# Mutating a nanobody against a bacterial ATPase domain protein

The target was a histidine kinase/HSP90-like ATPase domain-containing protein from an Actinomycetes bacterium.

Target sequence: MDEIEILLLGDLTISVAAPASETLMLLIDMAHELGEISYLDPSAGLLEIVIEFVEEPTSSVLLSMQGRGNATTEVFCSVEPLSGGVSPPADAVARLLHRTLIHADSP

Starting nanobody, numbered sequentially: QVQLVESGGGSVQAGGSLRLSCAASGNTDSLVIMGWFRQGPGKEREGVASILTISGRTYYTDSVKGRFTISQDNAKNTIYLQMNSLKPEDTAMYFCAGSETFRNGRLLAENYDYWGRGTQVTVSS

Structure prediction before any mutation:
Amino acid sequence: MDEIEILLLGDLTISVAAPASETLMLLIDMAHELGEISYLDPSAGLLEIVIEFVEEPTSSVLLSMQGRGNATTEVFCSVEPLSGGVSPPADAVARLLHRTLIHADSP
Amino acid sequence: QVQLVESGGGSVQAGGSLRLSCAASGNTDSLVIMGWFRQGPGKEREGVASILTISGRTYYTDSVKGRFTISQDNAKNTIYLQMNSLKPEDTAMYFCAGSETFRNGRLLAENYDYWGRGTQVTVSS
């Protein structure tokens, strides 16, 4: 199994060393571990996950993918609460996503 | 651009089994969800089971849980519905459906863009 490099760039961007189609498969697997998919449009590069947090409101995490050639995909994340309150900070969610992706890709 | 063709329908006695197949052709890589719907005489079309094709995650209506199993082949061009412990209430035209987007409401017909012509399932007591 080839190792895929997954880097957290700044606070809100995850860089995946794979084409968009392969990256989407990884994100879908991650989404199933973290919550429920509420929207998926592969041609637009969009995936929305509803995640229940312990101390913050249930929130919508929207992921947008942008391919950088055939070798790399950048994943941008935004977070909003479903009904009110203060969602987790987006950078904390990005770290959660990154950690989850690294463990899902590990043997 | 996607065509769906069902097969495997027929007549069976209550308690029996049938396996439906739906072959997708055309731009099938674009499908993210596929499912089975059914419509009995004088009734509205209802969702039975669906599968998120990329991940294999499945969803079922309550009345078929434990009796029906949706699955897909490795190429993800064909889905199946294994129907066990069939009841007369399962008698219906069964339709294959697919969509290029996934939304909440995985068993709601309005979320599906492509439809097959249907295959008849008749369960006699």

All structures and shifts in binding described here were computed predictions, with no measurement to confirm them.

## I54->F / R106->M

I54->F / R106->M scored below the starting sequence and could not be placed reliably on the target. In CDR2, I54 had rested against the target's helical M25 and I28, while R106 in CDR3 had formed a salt bridge with target E36. Phenylalanine may have crowded the helix, and uncharged methionine could not replace the bridge.

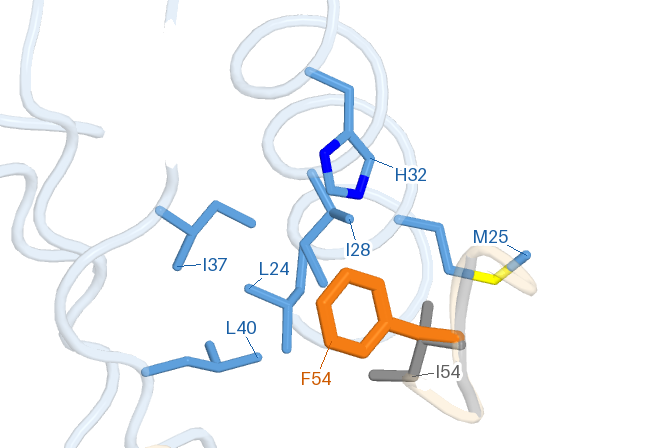
I54->F laid onto the earlier pose near target M25 and I28, with the old side chain gray, the new one orange and target residues blue. Dashes in these pictures mark polar contacts in a single prediction; only those that persist from model to model count as bonds in the text.

## I54->L / N104->I

I54->L / N104->I scored below the parent sequence, with an uncertain binding mode. Leucine was a modest change beside the target helix. N104 in CDR3 had made a backbone hydrogen bond with target S38, and isoleucine, which branches close to the backbone, may have fitted awkwardly there.

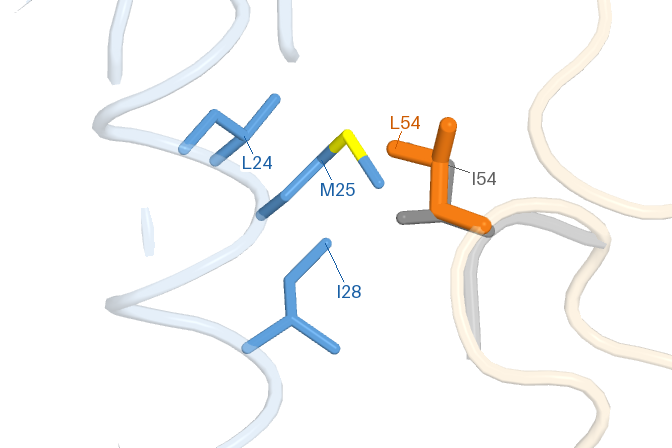
I54->L beside target L24, M25 and I28.

## L52->F / F102->Y

L52->F / F102->Y scored above the parent sequence and replaced it. In CDR2, L52 had only grazed target H32, I37 and L40, whereas the larger phenylalanine settled against H32 and I37, plausibly filling spare room. In CDR3, Y102 kept the contact with target I37 and the backbone hydrogen bond with L40, while its packing shifted from L40 to S38.

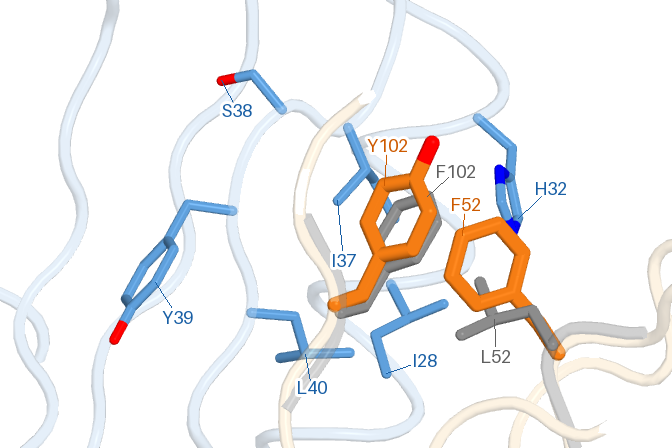
L52->F / F102->Y among target H32, I37, S38 and L40.

## R57->I / T101->A

With R57->I / T101->A, the design scored below the parent sequence and its pose became doubtful. R57 in CDR2 had leaned on target H32, and T101 in CDR3 on target D41. Both replacements were shorter and nonpolar, so they may have offered less to these polar neighbors.

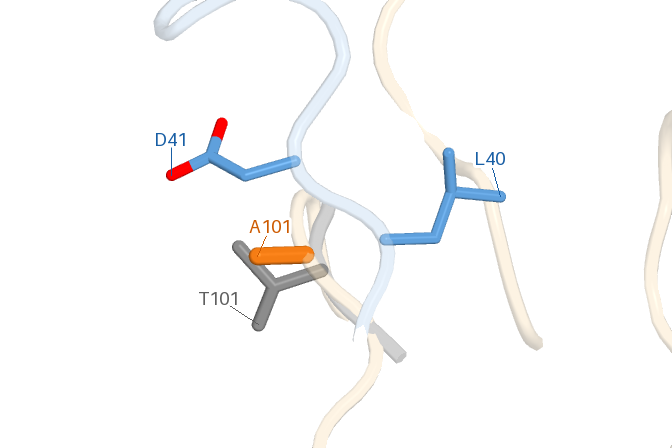
T101->A near target L40 and D41.

## F52->L / N104->F

F52->L / N104->F scored far below the parent sequence, leaving no dependable model of the complex. The first mutation removed the ring that had reached target H32 and I37. The second put a bulky ring at the position paired with target S38, and either could have unsettled the fit.

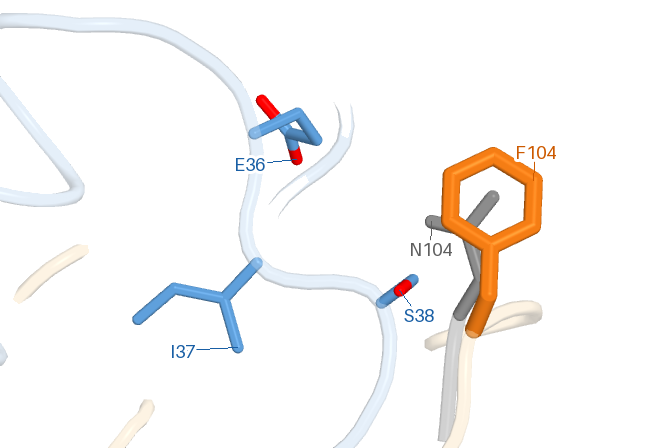
N104->F beside target E36, I37 and S38.

## Y102->V / R103->A

The pair Y102->V / R103->A scored far below the parent sequence and lacked a clear pose. Y102 had covered target I37 and S38, and its CDR3 neighbor R103 had lain against target Y39. Shrinking both probably stripped too much surface from the loop where it met the target's strand.

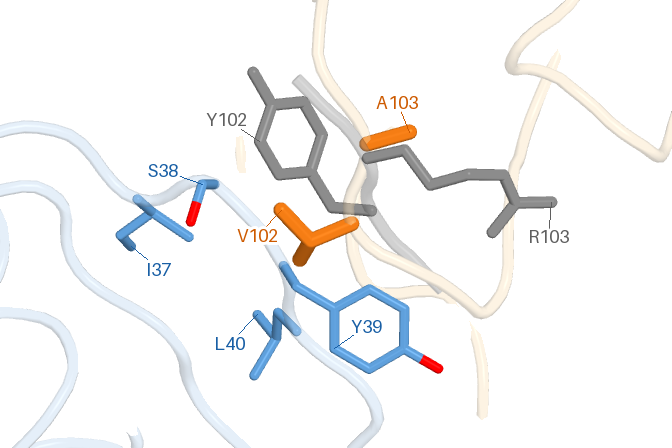
Y102->V / R103->A laid onto the earlier pose along target I37 to L40.

## V32->M / S55->Y

V32->M / S55->Y also scored far below the parent sequence, and its placement was unresolved. V32 in CDR1 had touched target L40 and P42, while S55 in CDR2 had hydrogen-bonded to target H32. Both sites may have been too tight for larger side chains, and tyrosine would hold its hydroxyl much farther out than serine.

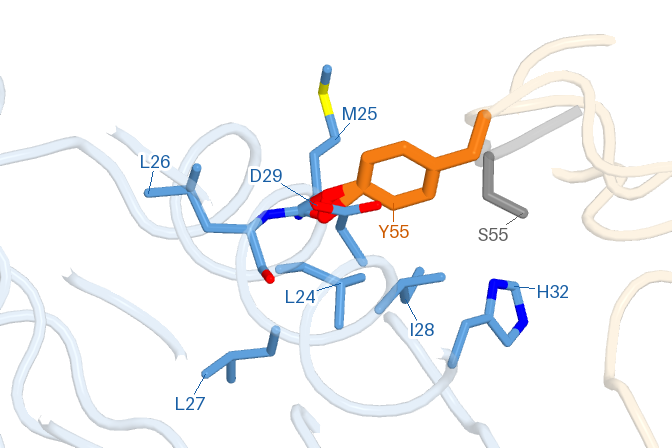
S55->Y near target I28, D29 and H32.

## V32->L / Y102->K

The V32->L / Y102->K variant scored far below the parent sequence, with no trustworthy pose. Leucine added bulk where valine had met target L40 and P42. Lysine replaced an aromatic ring with a flexible, charged chain, likely a poor partner for the target's hydrophobic I37.

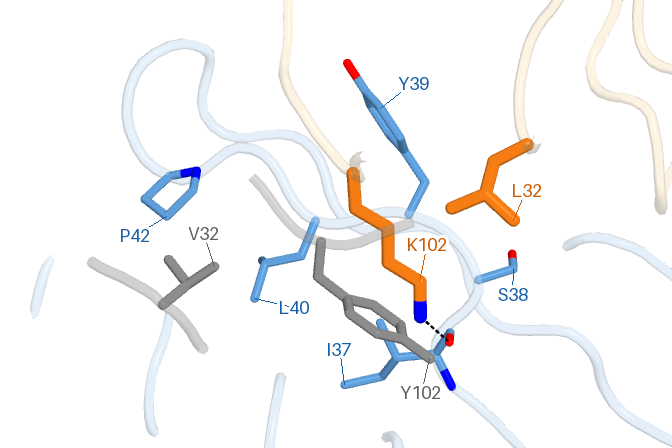
V32->L / Y102->K near target I37, S38, L40 and P42.

## R103->L / N104->S

R103->L / N104->S scored far below the parent sequence and found no settled position on the target. Arginine can lay its long chain and flat, charged tip over an aromatic ring, so leucine may have been a poor substitute against target Y39. Serine could in principle keep the backbone bond to target S38, but offered less surface.

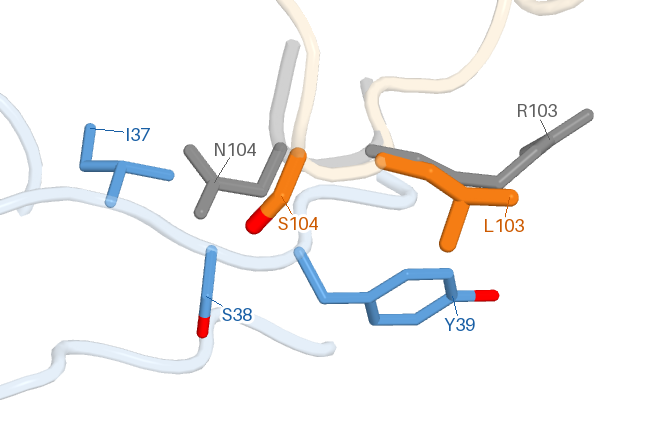
R103->L / N104->S along target I37, S38 and Y39.

## E100->T / N104->R

E100->T / N104->R scored about level with the parent sequence, which was retained. E100 in CDR3 had only brushed target L40 and P42, and threonine just brushed P42. R104 preserved both the packing and the backbone hydrogen bond with target S38, a reminder that such a bond needs no particular side chain.

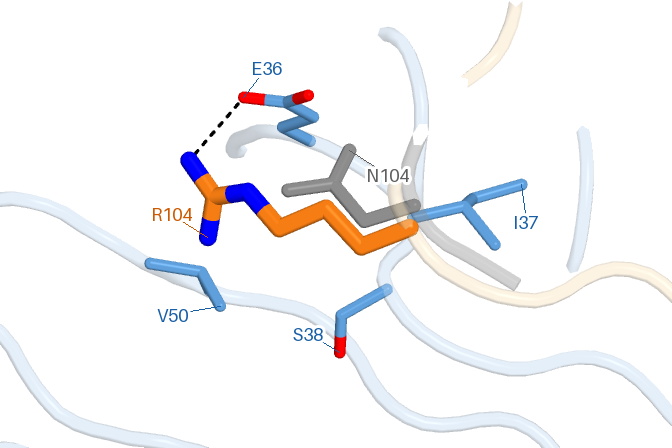
N104->R near target E36, I37, S38 and V50.

## F52->W / R57->I

F52->W / R57->I scored below the parent sequence, and the modelled complex was unreliable. Both original residues had touched target H32. Tryptophan may have outgrown the space beside H32 and target I37, although R57->I had already appeared in a losing variant and could have been responsible.

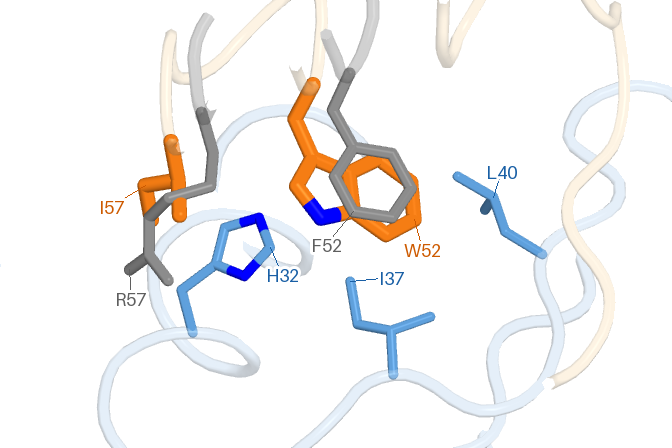
F52->W / R57->I around target H32, I37 and L40.

## I54->L / T101->I

I54->L / T101->I scored above the parent sequence, and both mutations were carried forward. L54 stayed against target L24 and I28 but lost M25. I101 kept threonine's contact with target D41 and added Y39, whose ring suits a hydrophobic neighbor. That new contact was the likelier source of the gain, and the result cast suspicion on N104->I in the earlier variant containing L54.

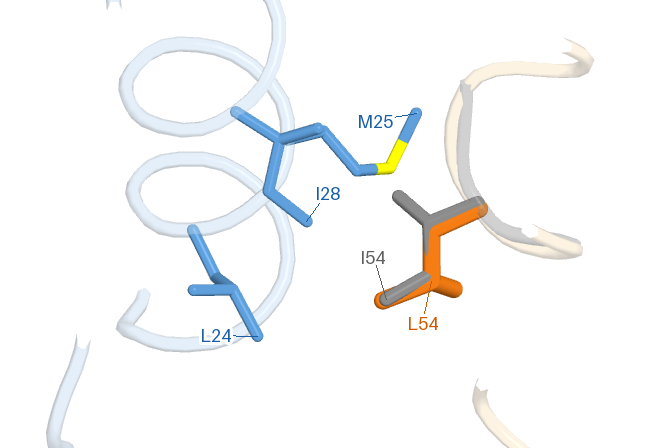
I54->L against target L24, M25 and I28.

## F52->Y / I101->R

F52->Y / I101->R scored far below the new parent sequence, with its pose in doubt. Tyrosine added a hydroxyl to the ring lying against target H32 and I37, where it may have lacked a partner. Arginine might seem a match for target D41, but it displaced the compact hydrophobic group touching both D41 and Y39.

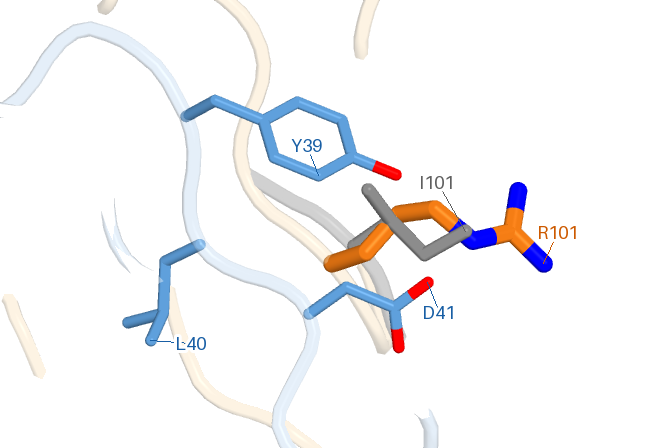
I101->R near target Y39, L40 and D41.

## I101->W / R103->Y

Introducing I101->W / R103->Y gave a design that scored far below the parent sequence and could not be positioned with confidence. I101 and R103 had both contacted target Y39. Two large, rigid rings may have competed for space around that one residue.

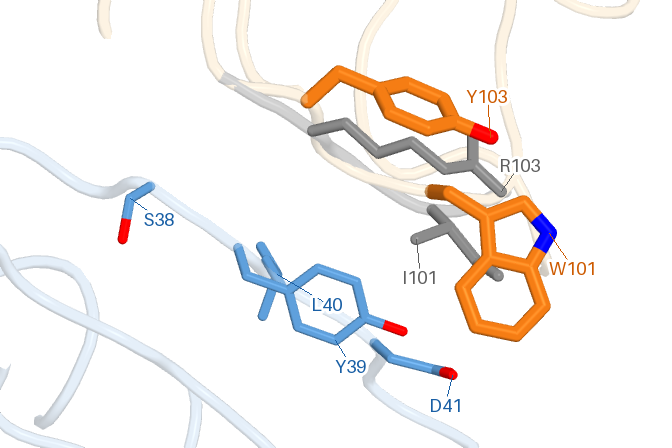
I101->W / R103->Y laid onto the earlier pose near target Y39 and D41.

## F52->R / Y102->H

F52->R / Y102->H scored far below the parent sequence, again without a credible pose. F52 and Y102 had shared target I37 between them. A charged arginine and a smaller, more polar histidine probably covered that hydrophobic side chain poorly.

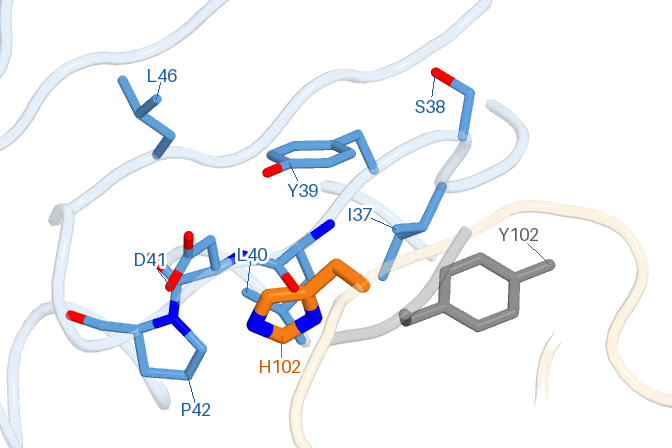
Y102->H laid onto the earlier pose near target I37, S38 and L40.

## T28->A / Y59->T

T28->A / Y59->T scored above the parent sequence and took its place. Position 28 in CDR1 made no lasting target contact before or after. Y59 in CDR2 had skimmed target H32, and threonine lost even that. The contacts did not explain the gain.

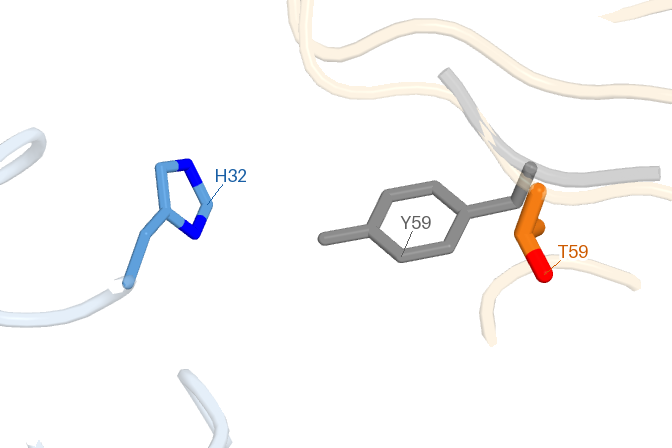
Y59->T near target H32.

## I101->T / Y102->F

Restoring two starting residues with I101->T / Y102->F scored below the parent sequence. T101 still touched target D41 but lost Y39, while F102 kept tyrosine's contacts with target I37 and S38 and its backbone bond with L40. This pointed to the Y39 contact as valuable, though the lost tyrosine hydroxyl could also have mattered.

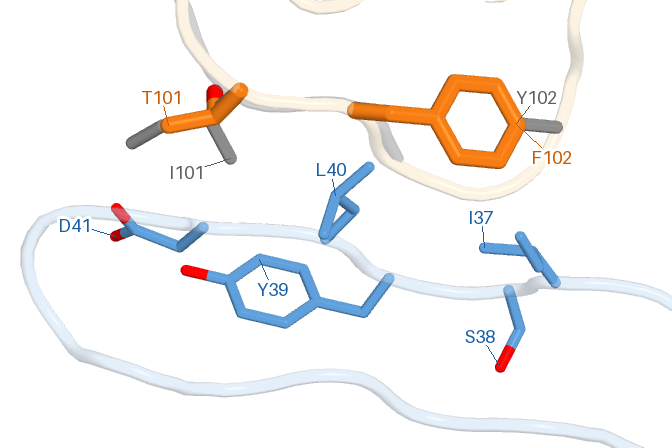
I101->T / Y102->F along target I37 to D41.

## I33->A / N104->L

I33->A / N104->L scored above the parent sequence and was kept. Position 33 in CDR1 had no steady target contact with either residue. L104 preserved the packing and backbone bond with target S38 and also reached E36, perhaps lying along the nonpolar part of its side chain.

Elsewhere, binder F52 gained target I28 and L40, and S55 added packing against target H32. Binder V32 lost target L40, Y102 lost its S38 contact, and R106 lost its salt bridge with E36. Either mutation could have driven this rearrangement.

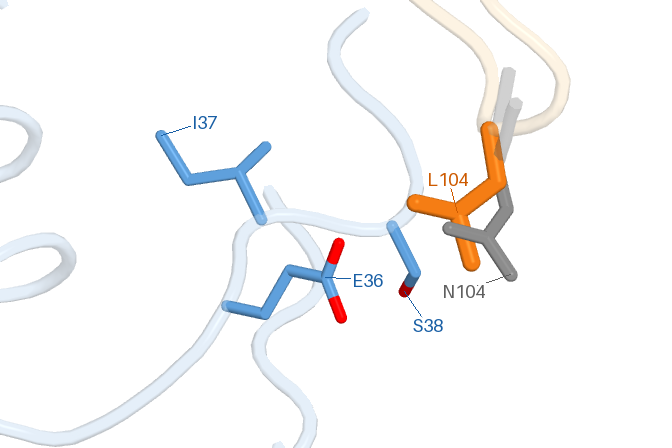
N104->L beside target E36, I37 and S38.

## S55->T / Y102->V

S55->T / Y102->V scored far below the parent sequence, and its binding mode was unclear. Threonine kept a hydroxyl but added a methyl group where serine had fitted against target H32. Valine removed the ring covering target I37 and L40, a plausible cause given that every variant shrinking this ring had fared badly.

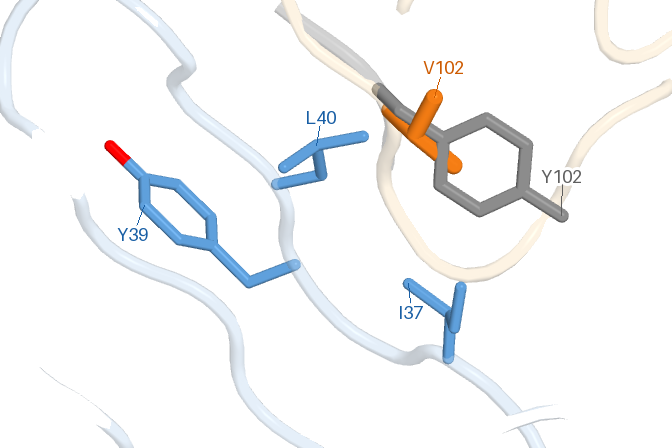
Y102->V near target I37, Y39 and L40.

## What the predictions favor

The best design carried T28->A / I33->A / L52->F / I54->L / Y59->T / T101->I / F102->Y / N104->L. It scored far above the starting sequence, with a confidently predicted interface.

Final sequence: QVQLVESGGGSVQAGGSLRLSCAASGNADSLVAMGWFRQGPGKEREGVASIFTLSGRTTYTDSVKGRFTISQDNAKNTIYLQMNSLKPEDTAMYFCAGSEIYRLGRLLAENYDYWGRGTQVTVSS

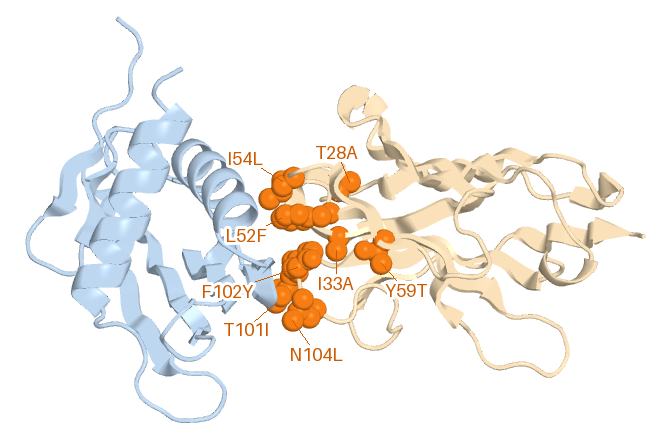
The final complex, with the target pale blue, the binder pale orange and side chains that differ from the start as orange spheres.

Because mutations came in pairs, preferences at single positions remain inferences. Along the target's E36 to D41 strand, the predictions favor a CDR3 that makes backbone hydrogen bonds from 102 to L40 and from 104 to S38. They favor a six-membered aromatic ring at 102 over I37 and L40, with isoleucine at 101 and arginine at 103 against Y39. Leucine suited 104 and arginine was tolerated, while the salt bridge from 106 appeared dispensable.

On the helix side, they favor phenylalanine at binder 52, spanning target I28, H32, I37 and L40, and an aliphatic residue at 54 against I28. Serine at 55 and arginine at 57 met target H32, and a compact valine at binder 32 met target P42.

The changes to avoid, judging by predicted binding, are extra bulk at binder 32 or 55, small or charged residues at 102, very large ones at 101, and replacing F52 or R103.